# Minibinder mutants against an HTH arsR-type domain-containing protein

The target is an HTH arsR-type domain-containing protein from unclassified Deltaproteobacteria.

Target sequence: MRDLSDFFKVLADEARLQMLWLLFQRNELCVCDLMSVLDIGQSKASRHLAALRAARLVNDRKVGAWTYYSLRRDTDPMRQAQIEQLRVWMATRPNIALLNERLEVLMKQKECQPSCERS

Starting binder: GLTVKEVFAKILAEESEELLEENNVDLEDEDEREIFEGFLGVSKAVFKANFGDKEDKLDEATDEEVDEIKKLVKILRSLAVSLLEELRKENQ

A model of the two together, with the target as the first chain:
Amino acid sequence: MRDLSDFFKVLADEARLQMLWLLFQRNELCVCDLMSVLDIGQSKASRHLAALRAARLVNDRKVGAWTYYSLRRDTDPMRQAQIEQLRVWMATRPNIALLNERLEVLMKQKECQPSCERS
Amino acid sequence: GLTVKEVFAKILAEESEELLEENNVDLEDEDEREIFEGFLGVSKAVFKANFGDKEDKLDEATDEEVDEIKKLVKILRSLAVSLLEELRKENQ
């Protein structure tokens, strides 16, 4: 009940929508990746990720000192199908292309150096 | 003709009315009202993210822009319907 109504409210924030978009593009990202692509501070990123986790939209996984986030995929298939339609539609929009470019640049840099270890 | 911002406002109003009527949304129920208000908020946020640089343009919206805005709002309406169905199932 509360989780269902909170789910829609969580999606009503531009930064949280952009975080979800980035997690659509990669199976898993650490908090520093999200901070870097979105150009937001750790406090703001942590607050948004906590809201996404409380709404059961993301899971976290700790590896040493790092926390990684991924999309939760364990819920109603109808809701997942509707979210997939949103993803497909958003993939063709010009405003999303900048986020994709920044993510690709970041990921190419990480192939040369481990992420989050020196952030 | 209508600008991109005016097209969005018109489509959002039309889809909002349809959402309320087709699903018999009970705006006195706090949870159903919050789902509806969430639909409005997400629609505005996604519109801003994808059309924000065109929001202040006075140019008439193209047929392609109108179609894309319709697709956006209809997808989000479908998400709202799904949430209403889950809410009502759990309350039974």

Every structure and binding outcome described here is a computational prediction, not a measurement.

## 1. A9->E

Binder A9, in helix 1, has no steady target contact. True or false: A9->E binds less tightly than the parent sequence, the best design so far.

Prediction: False; binding is roughly equal. Glutamate also makes no lasting contact, which probably explains the indifference. The starting binder remains the parent.

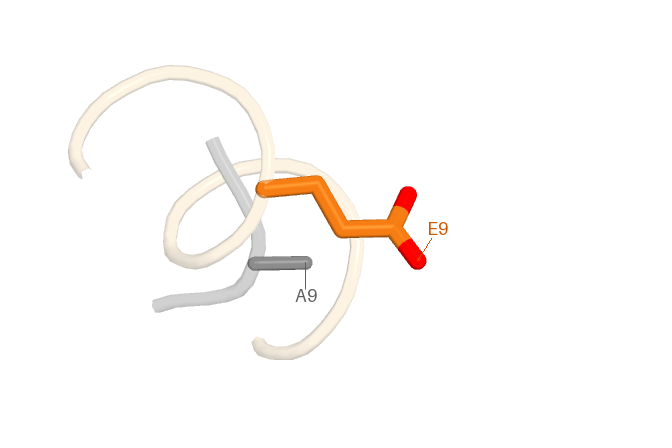
A9->E, with no target residue near enough to draw; close-ups show old side chains gray, new ones orange and target residues blue. In every panel, a dashed line is a polar contact in that particular model; a bond that most other predictions lack is treated as absent in the text.

## 2. F39->I + A49->N + D53->H

In helix 2, F39 touches target F8, while A49 meets target E14 and forms a backbone hydrogen bond with target N95. Loop residue D53 has no steady partner. Can these replacements be regarded as beneficial?

Prediction: No, they are detrimental and are dropped. The mutant has no reliable placement on the target, so its contacts cannot explain why.

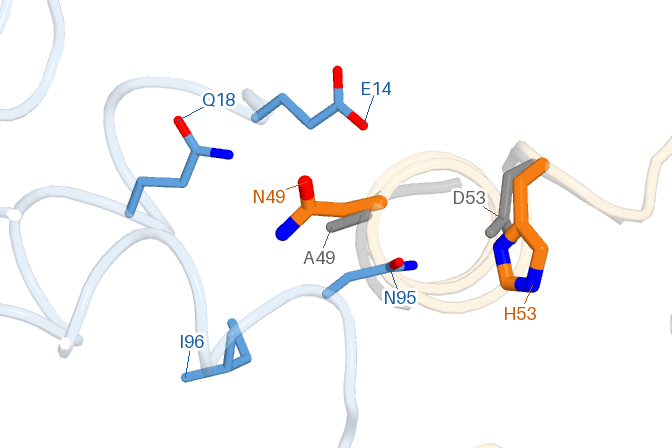
A49->N + D53->H, overlaid on the parent's pose near target E14, Q18, N95 and I96.

## 3. N50->D + A80->L + N91->G

N50 in helix 2 lies against target W89 and R93. In helix 3, A80 touches target F8 and N91 grazes target M1. What happens to binding with these replacements?

Prediction: It probably deteriorates, and the parent stays. The docking becomes uncertain. Leucine might crowd target F8, but no replacement is tested alone.

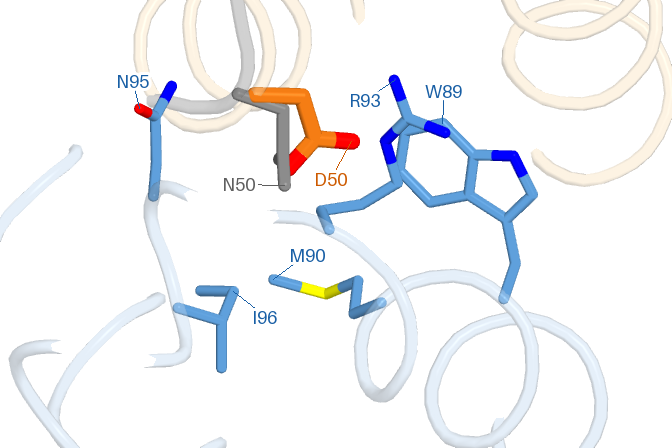
N50->D, overlaid on the parent's pose near target W89, R93 and N95.

## 4. A45->Q + I75->V

A45 in helix 2 meets target A12, and I75 in helix 3 rests on target Q85, L86 and W89. Would you expect this pair to destabilise the complex?

Prediction: Yes, it likely does, and it is discarded. No dependable arrangement emerges. Glutamine may be too large for its site, or valine too short to cover its patch.

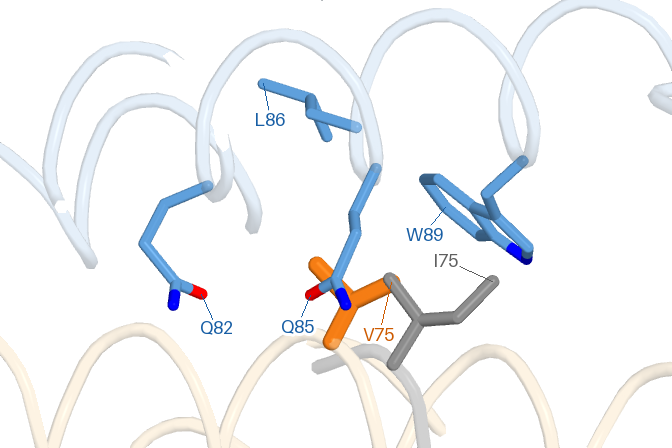
I75->V beside target Q82, Q85, L86 and W89.

## 5. E34->D + E68->Q + L72->I

E34 in helix 2 hydrogen-bonds to target S5 and forms a salt bridge with target K9. In helix 3, E68 bonds to target W89 and R93, and L72 touches that tryptophan. Is binding tightened or loosened?

Prediction: Loosened, by the look of it, so the parent stays. These chemically modest changes together leave the binding mode unresolved, with no identifiable culprit.

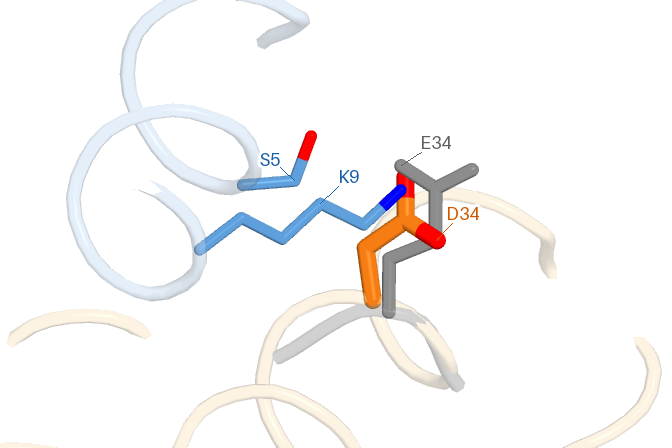
E34->D, overlaid on the parent's pose near target S5 and K9.

## 6. S78->I

S78 in helix 3 sits against target Q82. Does isoleucine here reduce binding?

Prediction: Yes, it reduces it and is rejected. The mutant cannot be placed with confidence. A branched, nonpolar side chain may suit this polar neighbour poorly.

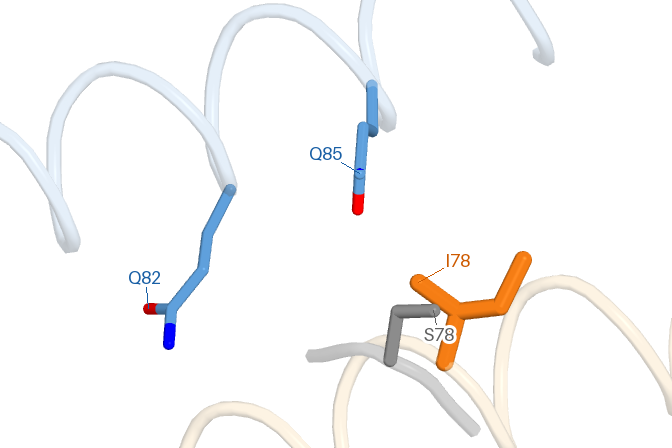
S78->I beside target Q82 and Q85.

## 7. E34->H

Binder E34 bonds to target S5 and K9 but also lies near the like-charged target D6. True or false: E34->H binds less tightly than the parent sequence.

Prediction: False; binding is roughly equal, and E34 stays. Histidine only rests against target S5. The salt bridge seems dispensable, perhaps because the repulsion disappears with it.

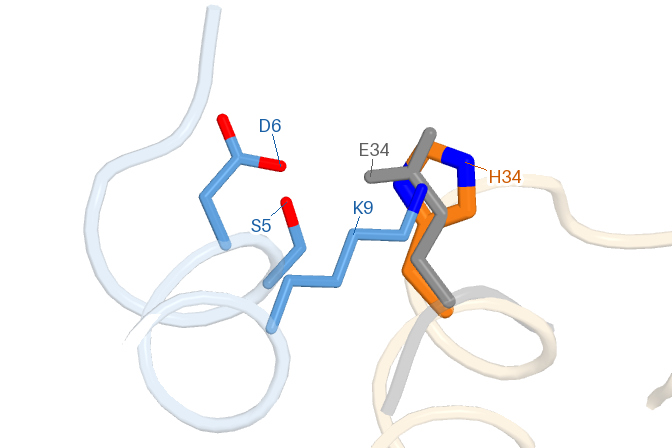
E34->H beside target S5, D6 and K9.

## 8. V46->L + L83->V

V46 in helix 2 touches target L17 and W89, and L83 in helix 3 touches target F7 and F8. Is this pair beneficial?

Prediction: No, it is inconsequential and is not kept. L46 loses target W89, while V83 adds target L4. Nonpolar contact appears to be redistributed without a net gain.

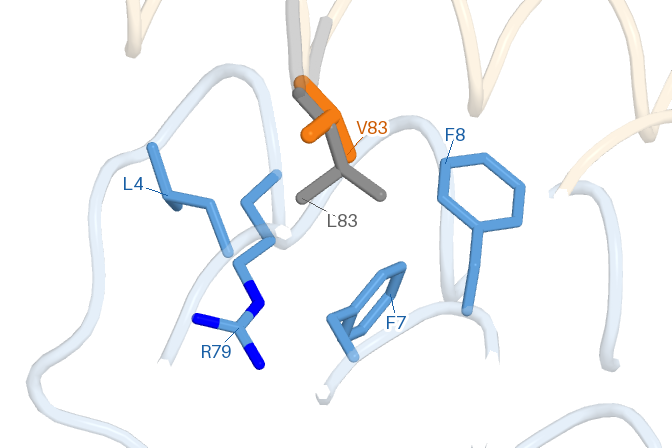
L83->V beside target L4, F7, F8 and R79.

## 9. A49->V

Binder A49 touches target E14 and makes a backbone hydrogen bond with target N95. What happens to binding with valine here?

Prediction: It probably improves greatly, and this mutant becomes the parent sequence. Valine keeps both interactions and also reaches target L17 and Q18. Its extra methyl groups plausibly fill space that alanine leaves empty.

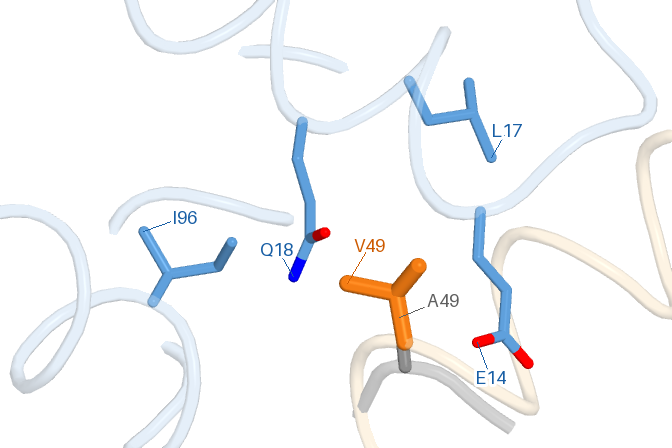
A49->V beside target E14, L17, Q18 and I96.

## 10. N50->F + S82->I

Binder N50 touches target W89 and R93, with a backbone hydrogen bond to target N95. S82 in helix 3 hydrogen-bonds to target Q82. Would you expect this pair to destabilise the complex?

Prediction: Yes, it likely does, so it is dropped. F50 adds target M90 and I82 reaches target M78 and R79, but both hydrogen bonds vanish and binder V49 loses target Q18. The added bulk may disturb a better fit.

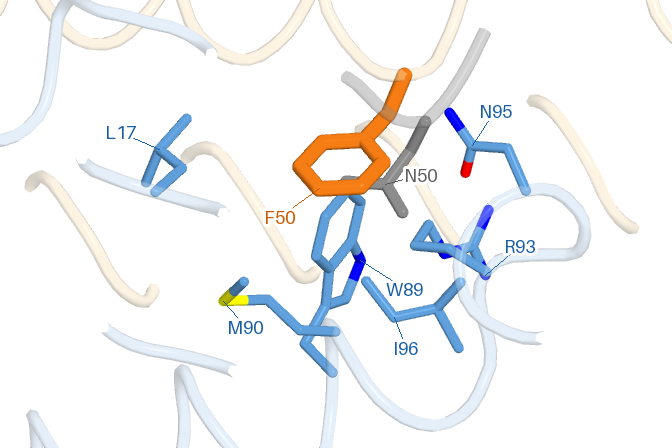
N50->F beside target W89, M90, R93 and N95.

## 11. V49->A + S78->D + L79->F

Binder V49 covers target E14, L17 and Q18. In helix 3, S78 hydrogen-bonds to target Q82, and L79 touches target F8, R79 and Q82. Is binding tightened or loosened?

Prediction: Greatly loosened, by the look of it, and the parent stays. No trustworthy complex forms in the model. Undoing the helpful valine probably contributes, though the other replacements may too.

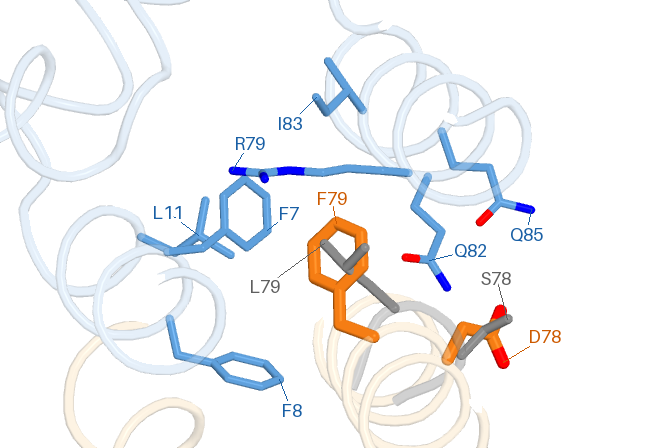
S78->D + L79->F near target F8, R79, Q82 and Q85.

## 12. L72->M + L76->V + L79->M

Along helix 3, L72 meets target W89, L76 meets target L86, and L79 meets target F8, R79 and Q82. Do these replacements reduce binding?

Prediction: No, they increase it, and all enter the parent sequence. M72 retains target W89, V76 switches to target F8, and M79 keeps target F8 and Q82. Binder S78 and S82 lose their hydrogen bonds to target Q82. Flexible methionines and a smaller valine may fit this largely nonpolar face better, but the credit cannot be divided.

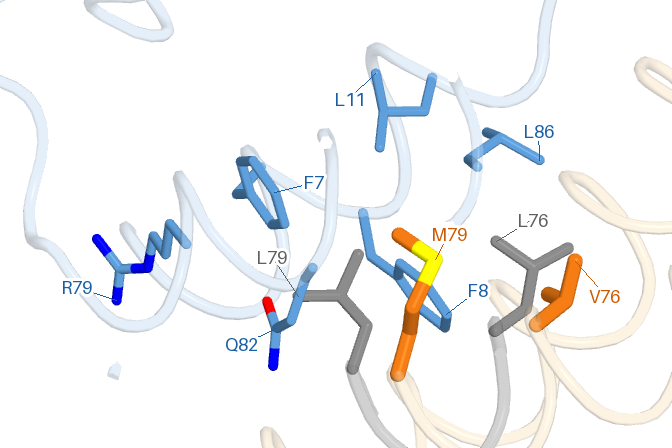
L76->V + L79->M near target F8, Q82 and L86.

## 13. E28->S + G41->K + N50->F

Loop residue E28 has no steady partner, G41 in helix 2 skims target A12, and N50 contacts target W89, R93 and N95. True or false: this mutant binds less tightly than the parent sequence.

Prediction: True, and it is discarded. S28 and K41 change little in contact. F50 gains target M90 and I96 but loses the backbone bond to target N95, and binder V49 again loses target Q18. The repetition casts suspicion on phenylalanine without isolating it.

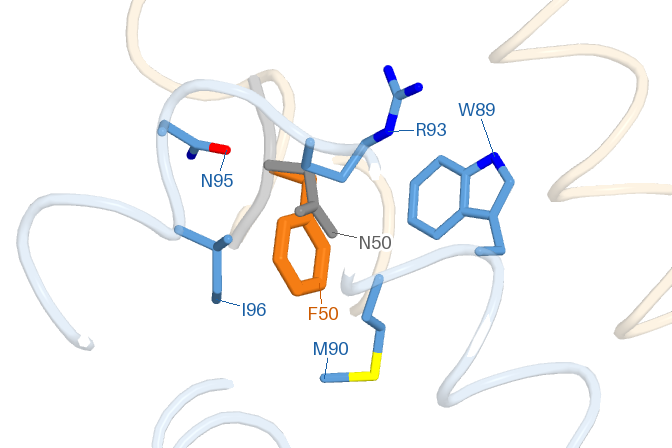
N50->F beside target W89, M90, R93, N95 and I96.

## 14. F51->L + D53->Y + E86->N

F51 in helix 2 rests on target W89, and D53 brushes target N95. E86 in helix 3 touches target L4 and forms a salt bridge with target R79, near the like-charged target D76. Are these replacements beneficial?

Prediction: No, they are strongly detrimental and are dropped. L51 leaves target W89, Y53 settles against target N95, and N86 adds target M78 but lacks the salt bridge. Losing the aromatic contact or the charge pair could be responsible.

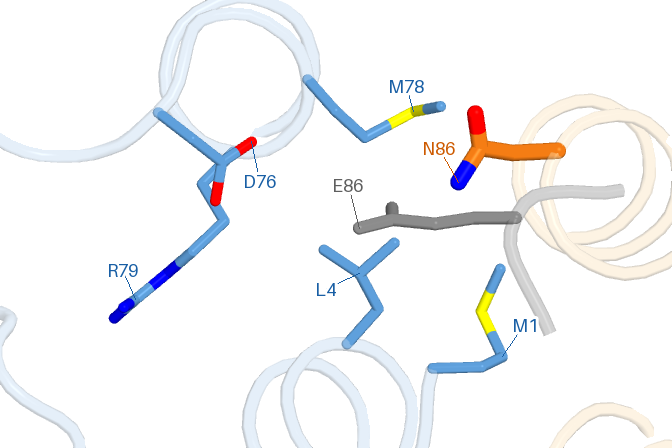
E86->N beside target L4, D76, M78 and R79.

## 15. V46->L + E68->A

Binder V46 touches target L17, L86 and W89. Binder E68 hydrogen-bonds to target W89 and forms a salt bridge with target R93. What happens to binding with this pair?

Prediction: It probably stays level, and the parent is unchanged. L46 trades target W89 for M90, and A68 keeps only a backbone bond to target W89. The glutamate side chain seems unnecessary, unless leucine compensates.

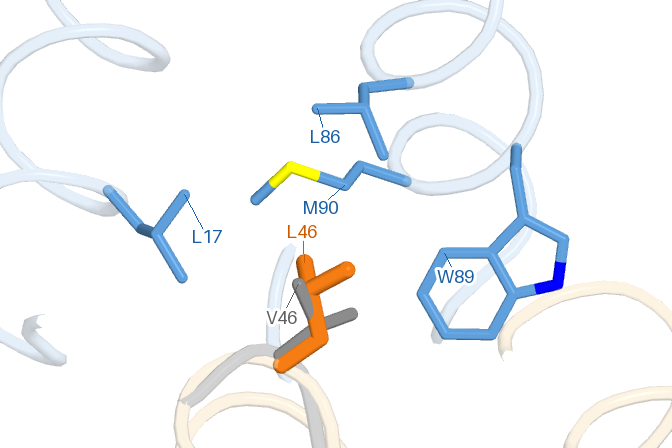
V46->L beside target L17, L86, W89 and M90.

## 16. I35->V + V46->I

I35 in helix 2 only grazes target F8, while V46 meets target L17, L86 and W89. Would you expect this pair to destabilise the complex?

Prediction: Yes, likely by a lot, so it is rejected. V35 still grazes target F8, and I46 loses target L86. Since leucine is tolerated at 46, shape may matter more than size, but these small contact changes hardly explain the drop.

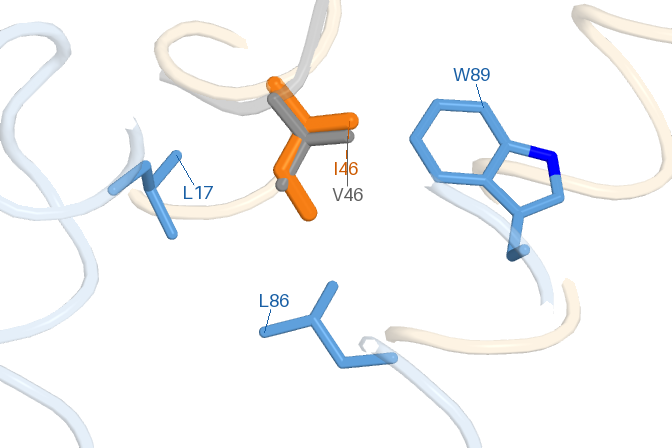
V46->I beside target L17, L86 and W89.

## 17. V49->A + A80->G

Binder V49 covers target E14, L17 and Q18, and binder A80 touches target F8. Is binding tightened or loosened?

Prediction: Loosened, by the look of it, and the parent stays. A49 retains only its backbone bond to target N95, and G80 scarcely reaches target F8. Both remove packing, and glycine may also weaken the helix.

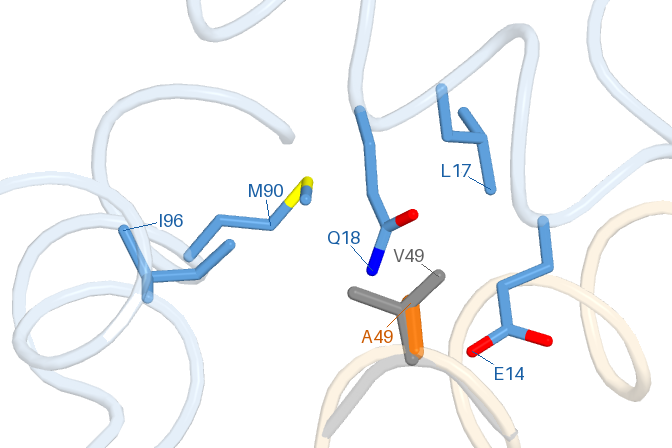
V49->A beside target E14, L17, Q18, M90 and I96.

## 18. A9->E + L83->V

Binder A9 still has no steady partner, while binder L83 touches target L4, F7 and F8. Does this pair reduce binding?

Prediction: Yes, sharply, and it is discarded. E9 stays off the interface, and V83 exchanges target F7 for M78. Elsewhere, binder F51 loses target W89 and binder E34 loses its salt bridge. Both replacements appear in earlier neutral mutants, so their effects probably depend on context.

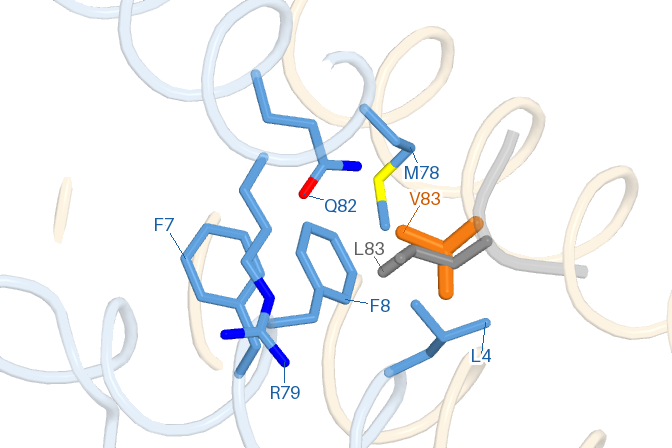
L83->V beside target L4, F7, F8 and M78.

## 19. N50->G + E68->A

Binder N50 contacts target W89, R93 and N95, and binder E68 bonds to target W89 and R93. True or false: this mutant binds less tightly than the parent sequence.

Prediction: False; it binds more tightly and is kept. G50 only skims its former partners, and A68 retains the backbone bond to target W89. Binder V49 gains target I96, binder F51 gains target R93, and binder M79 gains target L86. Removing side chains may let the neighbours settle closer, although neither replacement is tested alone.

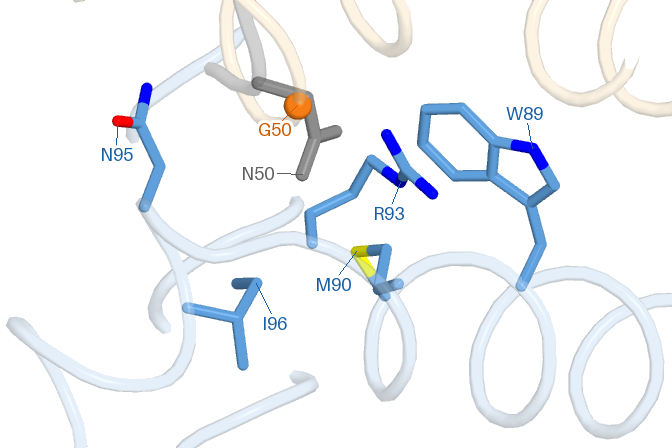
N50->G beside target W89, M90, R93, N95 and I96.

## What this target wants

The best design carries A49->V + N50->G + E68->A + L72->M + L76->V + L79->M. It has a confidently modelled interface and is predicted to bind far better than the starting binder.

Final binder: GLTVKEVFAKILAEESEELLEENNVDLEDEDEREIFEGFLGVSKAVFKVGFGDKEDKLDEATDEEVDAIKKMVKIVRSMAVSLLEELRKENQ

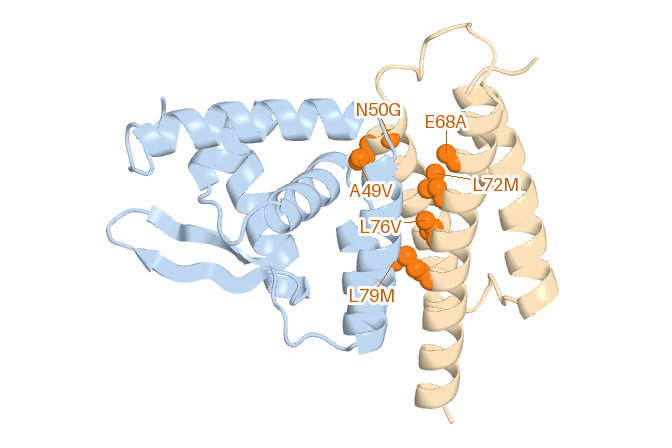
The final complex, with the target pale blue, the binder pale orange and changed side chains as orange spheres.

The predictions favor a closely fitted, mostly nonpolar face on binder helices 2 and 3. The clearest preference is valine over alanine at binder 49, against target E14, L17, Q18, M90 and I96. Binder V46, F51, M72 and I75 surround target W89, while binder V42, V76, M79, A80 and L83 cover target F8. These sites appear to suit hydrophobic side chains of well-matched size and shape.

Small residues at binder 50 and 68 are favored as a pair, and the side-chain bonds of binder E34 and E68 look expendable. The predictions argue against isoleucine at binder 78. Less certainly, because these changes come only in combinations, they also disfavor phenylalanine at 50, isoleucine at 46 and giving up F51 or E86.